# Designing a minibinder against a GIY-YIG nuclease family protein

A leucine on a helix, set among histidines and charged side chains, marks this site on the GIY-YIG nuclease family protein from Thalassorhabdomicrobium marinisediminis. The binder is an 85-residue helical minibinder. All structures and effects on binding here are computed, based on how a model judges the interface, and none is measured.

Target: MGRGARIYLFRIELVDRPVLKLGHSSDPERRLLQQLGPAARDTGEVLRAIDMKTGHAALVAEKRAHRTMRTEHPEWVVPPEEFAGQINTKSEIYEIEALEFLLSLMDEIEAEARKDTTSDPEEPDLEPD

Starting binder: SFLIAQLAAIDDIGDTLEFLYENFDELVKYMSIREIYDMIKRQHPGVDPADLRGYLKELAKDEPGGKAEEILAALDEIEAEDAAQ

Backbone model:
């Protein structure tokens, strides 16, 4: 029953600009509301969430995505000092310009995760879309 | 500390794991890895211990200097103890 892990992408409105957060949670919409609190709930949005089999699998895929961002697009990585005091975290925060690249990475993670479910396929032939 | 109290208040295992990921460097200043492992198992009795150990090992790999090696060694000891049960 620890299988509710999802990888999510949030858009968060900082005081000065929108940014992106890539993470994992079993309930991304509830997680976002918890992070924002009641007064600020309109400053955030879940842009995408994809299912993973376990929290461990989600962390491994997420870490690989963060490594790709640091290696290929260091210019989109927001330094911690730019959000310190607004978010108390070491999570990778990204410029809004990274949006389409991060969405494509999530597509790759989702496709790879679907291949790993071939051991007990009830719907393997439903892949035409 | 404040981080320990915040961790203890989280109901959802996925939110707990994300909190760990975001705050690991600071948490390990105040708690041993064994304390963290035991707390999470108590808070979230449905968690698979092998998945939790794997998750904590992934977090520990990014710690600087000898801290990563120290934490990984402690996790190996915990794994051996769990397997001997």
């Amino acid at each position: 029953m620890g299988r509710g892990a999802r990888i999510y992408l949030f858009r968060i409105e900082l005081v000065d600009r929108p940014v992106l957060k890539l993470g994992h949670s079993s309930d991304p919409e509830r997680r976002l509301l918890q992070q924002l609190g009641p007064a600020a709930r309109d400053t955030g949005e879940v842009l995408r969430a994809i299912d993973m089999k376990t929290g461990h699998a989600a962390l491994v895929a997420e870490k690989r995505a963060h490594r790709t961002m640091r290696t290929e697009h260091p210019e989109w990585v927001v330094p911690p000092e730019e959000f310190a005091g607004q978010i108390n975290t070491k999570s990778e925060i990204y410029e809004i310009e990274a949006l389409e690249f991060l969405l494509s990475l999530m597509d790759e993670i989702e496709a790879e995760a679907r291949k790993d479910t071939t051991s007990d396929p009830e719907e393997p032939d439903l892949e035409p879309d | 500390s404040f981080l320990i109290a915040q961790l203890a208040a989280i109901d959802d295992i996925g939110d707990t794991l994300e909190f760990l990921y975001e705050n690991f460097d600071e948490l390990v200043k105040y708690m041993s890895i064994r304390e963290i492992y035991d707390m999470i198992k108590r808070q979230h009795p449905g968690v698979d211990p092998a998945d939790l150990r794997g998750y904590l090992k992934e977090l520990a790999k990014d710690e600087p200097g000898g801290k990563a090696e120290e934490i990984l060694a402690a996790l190996d000891e915990i794994e051996a103890e769990d397997a001997a049960q």

Each mutant is made from, and compared with, the working design, meaning the best so far. Changes are always in the binder and carry forward only where stated.

## 1. D15Q and E22W

On binder helix 2, D15 grazes target Q34 and E22 forms a salt bridge with target R31. With D15Q and E22W, predicted binding appears diminished. The model cannot place the mutant with confidence. Losing the acid beside R31 is a plausible cause, though either change could contribute.

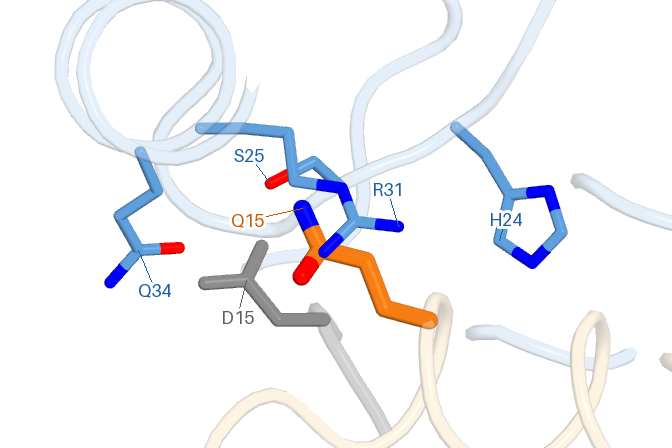
D15Q laid onto the earlier pose near target H24, S25, R31 and Q34, with the old side chain gray, the new one orange and target residues blue. These views use one predicted model apiece and draw its polar contacts as dashes; the description keeps to bonds found in a majority of the models.

## 2. G14F and D82E

Binder G14, in helix 2, only brushes target S26, and D82, in helix 5, has no steady contact. Together, G14F and D82E are predicted to disfavor binding. No reliable pose emerges. A phenyl ring may be too bulky where glycine sat.

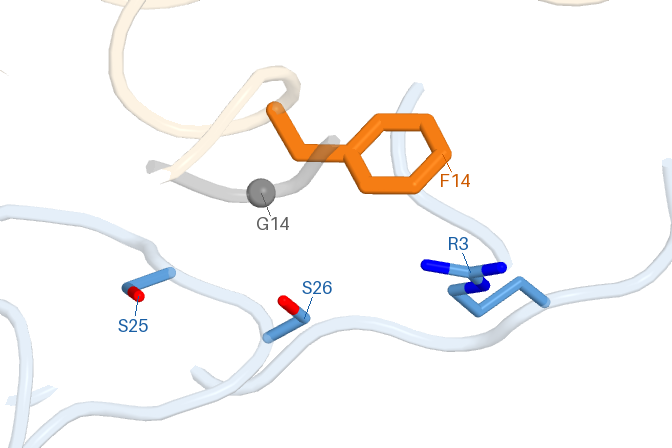
G14F with target R3, S25 and S26.

## 3. G14N and Y55V

Binder G14 lies near target S26, while Y55, in helix 4, hydrogen-bonds to target H24 and rests against G55, H56 and L59. G14N with Y55V is likely a wash. The new asparagine meets target A5 and S26, and the valine keeps only H56 and L59. Binder L17 gains contact with target G55, but binder E18 loses its R31 salt bridge and approaches the like-charged target E62. Gains and losses may cancel, and neither change is kept.

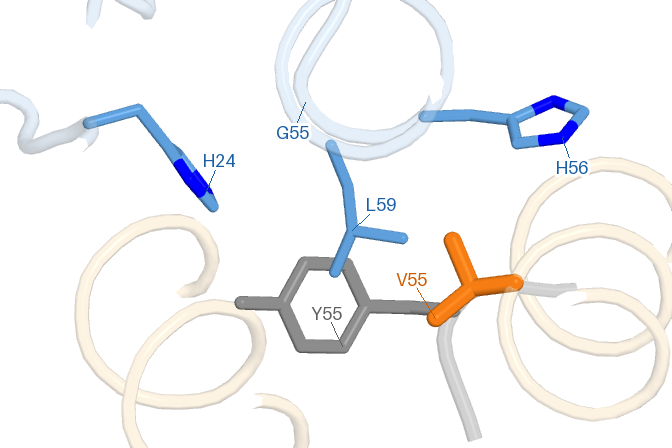
Y55V with target H24, G55, H56 and L59.

## 4. E22M

Binder E22 pairs with target R31. The model places E22M below the working design and finds no trustworthy pose. Methionine has similar length but no charge, which suggests that the acid matters.

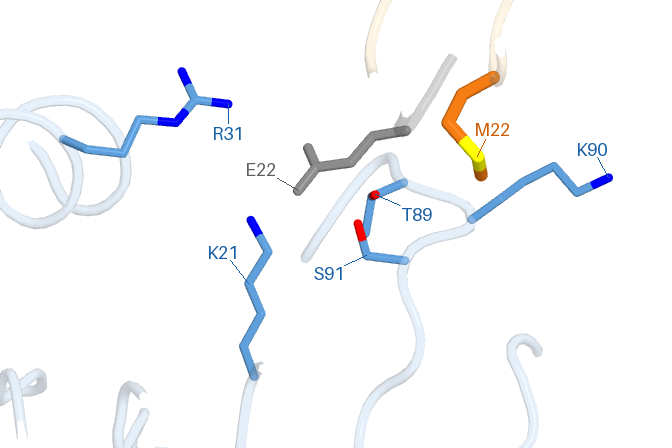
E22M laid onto the earlier pose near target R31 and K90.

## 5. E18R and N23R

In binder helix 2, E18 hydrogen-bonds to target Y8 and lies against R31 in a salt bridge, while N23 has no steady partner. With E18R and N23R, predicted affinity worsens. The pose becomes uncertain, perhaps because the added positive charge repels target R31.

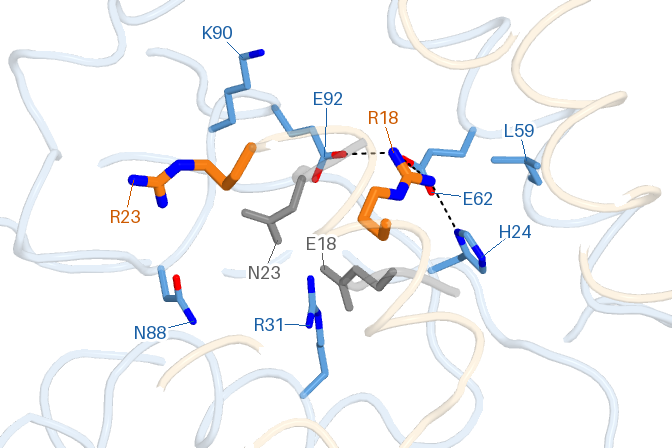
E18R and N23R with target H24, R31, E62 and K90.

## 6. L17Y and Y21K

In binder helix 2, L17 skims target H24 and G55, and Y21 leans on target L59. In the presence of L17Y and Y21K, predicted binding appears greatly enhanced. The new tyrosine settles against target G55, and the lysine forms salt bridges with target E62 and E92. Binder D51 also gains hydrogen bonds to target T54 and the backbone of G55 and H56. A lysine suits the two acids and a flat ring suits an uncovered glycine, but their shares cannot be separated. Both changes enter the working design.

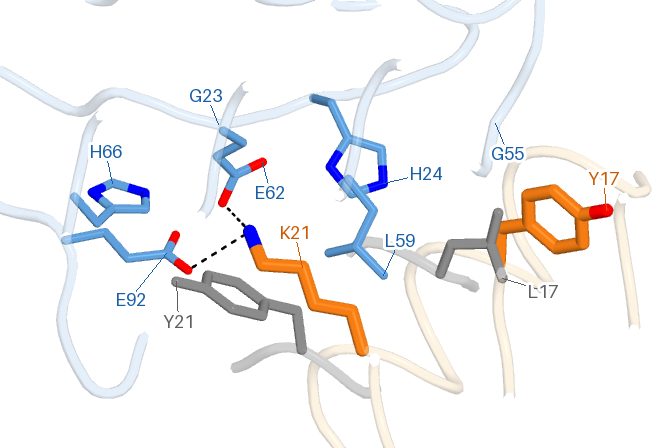
Y21K and L17Y with target H24, G55, L59, E62 and E92.

## 7. I13V and E22D

Binder I13, in helix 2, has no steady contact. E22 pairs with target R31 and now also makes a backbone hydrogen bond with target K90. Taken together, I13V and E22D appear to favor binding in the model. The valine stays clear of the target, and the aspartate keeps the salt bridge without the K90 bond. These contacts do not explain the gain. Both changes carry forward.

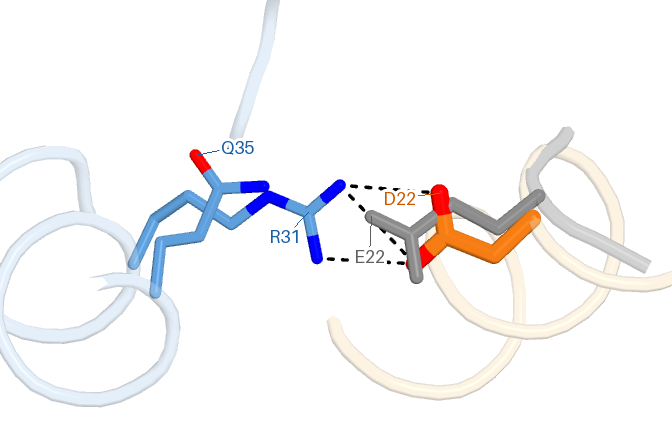
E22D with target R31 and Q35.

## 8. E58L and L59F

In binder helix 4, E58 lies across target L59, V60 and K63, holding K63 by a salt bridge and a backbone hydrogen bond. Binder L59 touches target L59. E58L with L59F is likely a major setback. No dependable pose remains. Leucine cannot pair with the lysine, and phenylalanine may crowd the leucine contact.

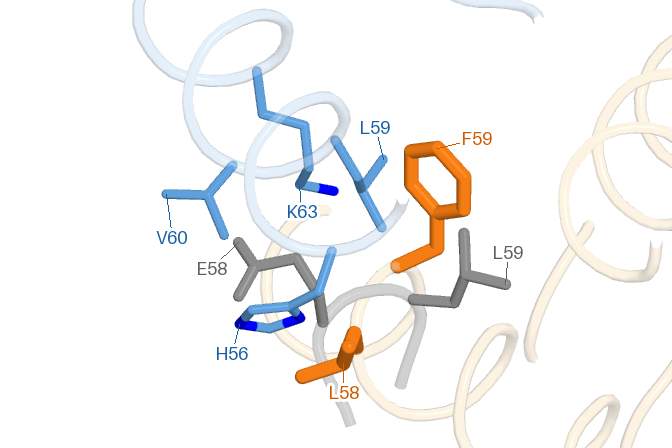
E58L and L59F with target H56, L59, V60 and K63.

## 9. Y17S and E58G

Binder Y17 covers target G55, and E58 spans target L59, V60 and K63. The prediction puts Y17S with E58G far below the working design. Serine makes no steady contact, and glycine keeps only the backbone bond with K63. The pose shifts: binder D15 picks up target S25 and S26, while binder D12 loses target R30 and binder E18 loses S25. Stripping side chains from both helices probably leaves too little to hold the binder in place.

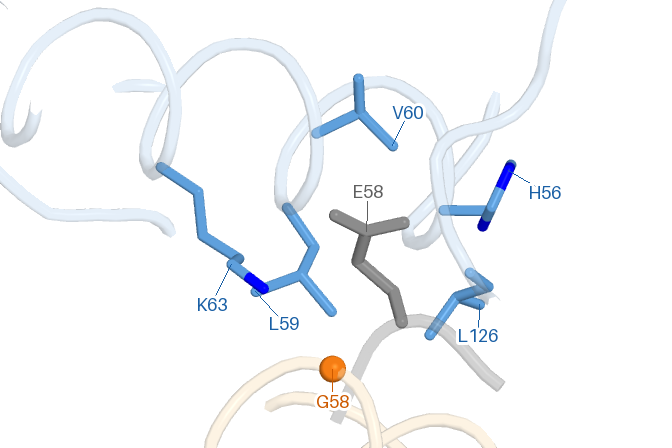
E58G with target H56, L59, V60 and K63.

## 10. E58D and D62I

Binder E58 and D62, a turn apart in helix 4, both pair with target K63. With E58D and D62I, computed affinity worsens sharply. The model settles on no convincing pose. Shortening one acid and removing the other may leave K63 without a partner.

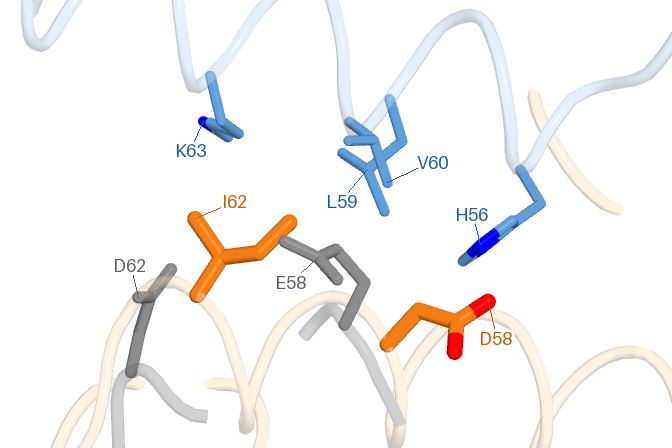
E58D and D62I with target H56, L59, V60 and K63.

## 11. L59M and D62E

Binder L59 meets target L59, and D62 pairs with target K63. In the presence of L59M and D62E, predicted binding appears greatly diminished. Both new residues keep those contacts, though binder E58 no longer lies against K63. The longer side chains may disturb a close fit, but the contacts hardly account for so large a drop.

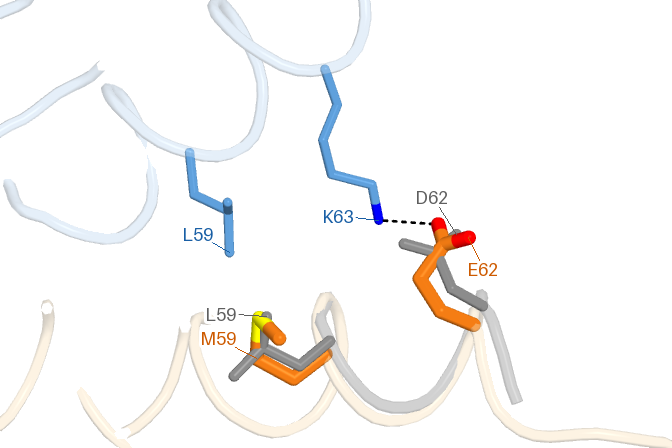
L59M and D62E with target L59 and K63.

## 12. V13K and D51E

Binder V13 has no steady contact. D51, in helix 4, sits against target T54 and hydrogen-bonds to it and to the H56 backbone. V13K and D51E together are predicted to disfavor binding strongly. The lysine finds no partner, and the glutamate touches T54 without either hydrogen bond. An extra methylene probably carries the carboxylate out of position, although V13K may also contribute.

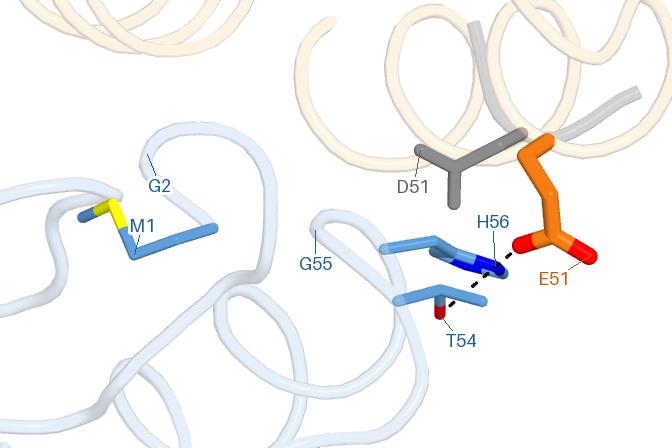
D51E with target T54, G55 and H56.

## 13. Y55F and L59Q

Binder Y55 hydrogen-bonds to target H24 and rests on H24, G55 and L59, while binder L59 touches target L59. Y55F with L59Q is likely a large setback. Phenylalanine keeps the packing and adds H56 but loses the hydrogen bond, and glutamine still meets target L59. Mutant 3 lost that bond without a net cost, so a polar amide against the target's leucine may be the larger problem.

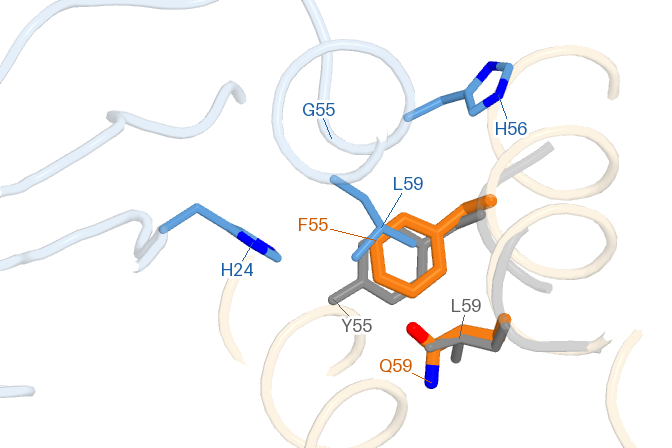
Y55F and L59Q with target H24, G55, H56 and L59.

## 14. E58D

Binder E58 reaches over target L59 and V60 to pair with K63. The model ranks E58D below the working design. Aspartate keeps the backbone bond but gives up the salt bridge and that packing. It hydrogen-bonds instead to target H56, which binder D51 and Y55 now also lean on. Charge alone seems insufficient without glutamate's reach.

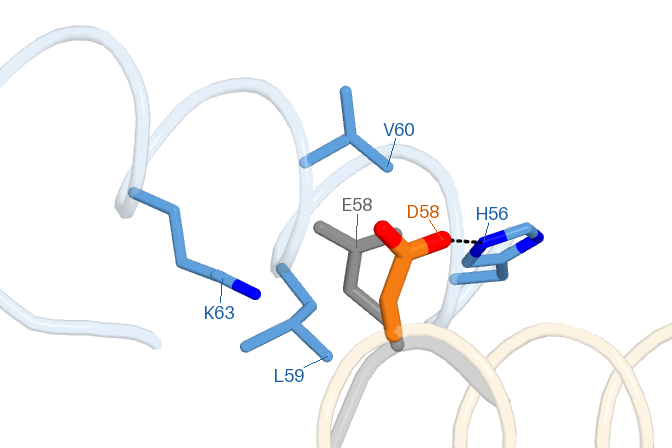
E58D with target H56, L59, V60 and K63.

## 15. D62Q

Binder D62 forms a salt bridge with target K63. With D62Q, predicted affinity worsens. Glutamine touches and hydrogen-bonds to K63, while binder K21 loses contact with target H24. A neutral amide seems a poorer partner for the lysine than a short acid.

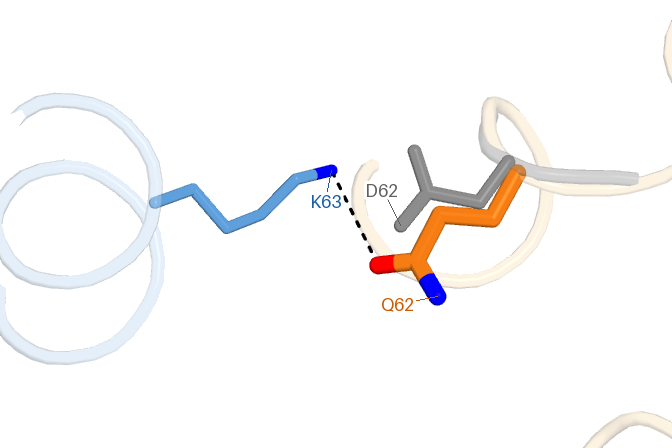
D62Q with target K63.

## 16. D51H

Binder D51 hydrogen-bonds to target T54 and the H56 backbone. In the presence of D51H, predicted binding appears greatly diminished. The pose is no longer reliable. Aspartate suits the backbone amides near the start of a target helix, and the bulkier histidine probably cannot reproduce that fit.

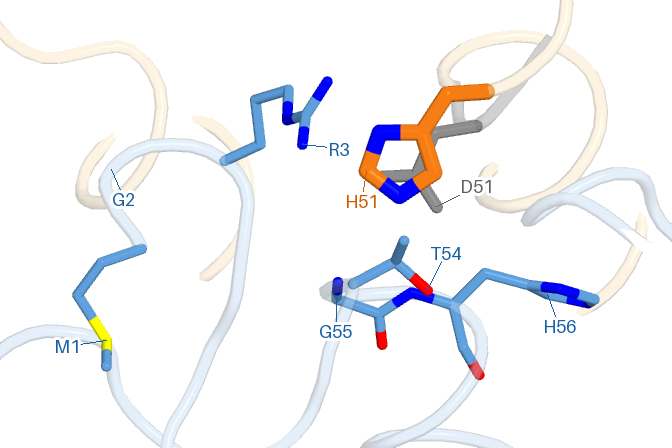
D51H with target T54, G55 and H56.

## 17. E18N

Binder E18 now lies against target S25 and R31, hydrogen-bonds to S25 and the S26 backbone, and forms a salt bridge with R31. Taken on its own, E18N is predicted to favor binding. Asparagine gives up the salt bridge and the S26 bond, keeps the S25 bond and the packing, and hydrogen-bonds to the target H24 backbone. A short amide that can both donate and accept may suit this strand better, while binder D22 still pairs with R31. The change is kept.

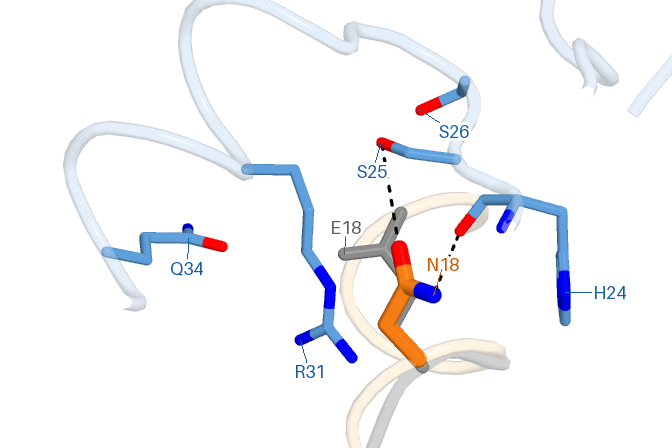
E18N with target H24, S25, S26 and R31.

## What this target wants from a binder

The best design carries I13V, L17Y, E18N, Y21K and E22D. It has a confidently modelled interface and is predicted to bind far better than the start.

Final binder: SFLIAQLAAIDDVGDTYNFLKDNFDELVKYMSIREIYDMIKRQHPGVDPADLRGYLKELAKDEPGGKAEEILAALDEIEAEDAAQ

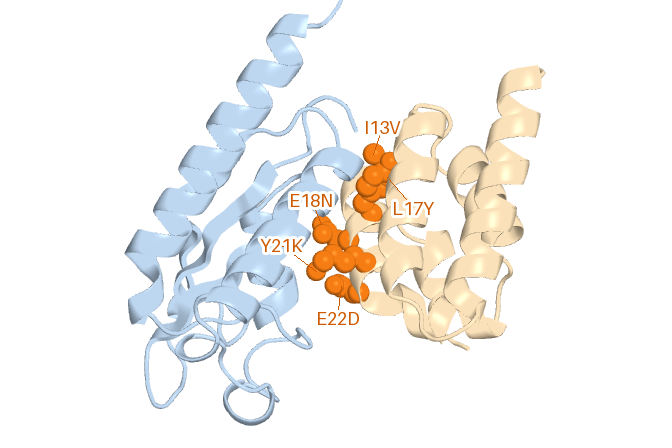
The final complex, with the target pale blue, the binder pale orange and side chains that differ from the start as orange spheres.

On binder helix 2, the predictions favor tyrosine at 17 over target G55 and lysine at 21 for target E62 and E92, though these were introduced only together. They also favor a short amide at 18 for the H24–S25 strand and an acid at 22 for R31. Binder D12 and D15 add salt bridges to target R30.

On binder helix 4, they favor aspartate at 51 for target T54 and the adjoining backbone, and glutamate at 58 with aspartate at 62 for target K63. Binder Y55 and L59 cover target L59. Every mutant that replaces the binder's leucine fares far worse, though each carries a second change.

The predictions argue against removing the acid at binder position 22 or 62, resizing the side chain at 51 or 58 and, less certainly, placing a ring at 14 or positive charge near target R31. Along helix 4, side-chain length appears to matter along with charge.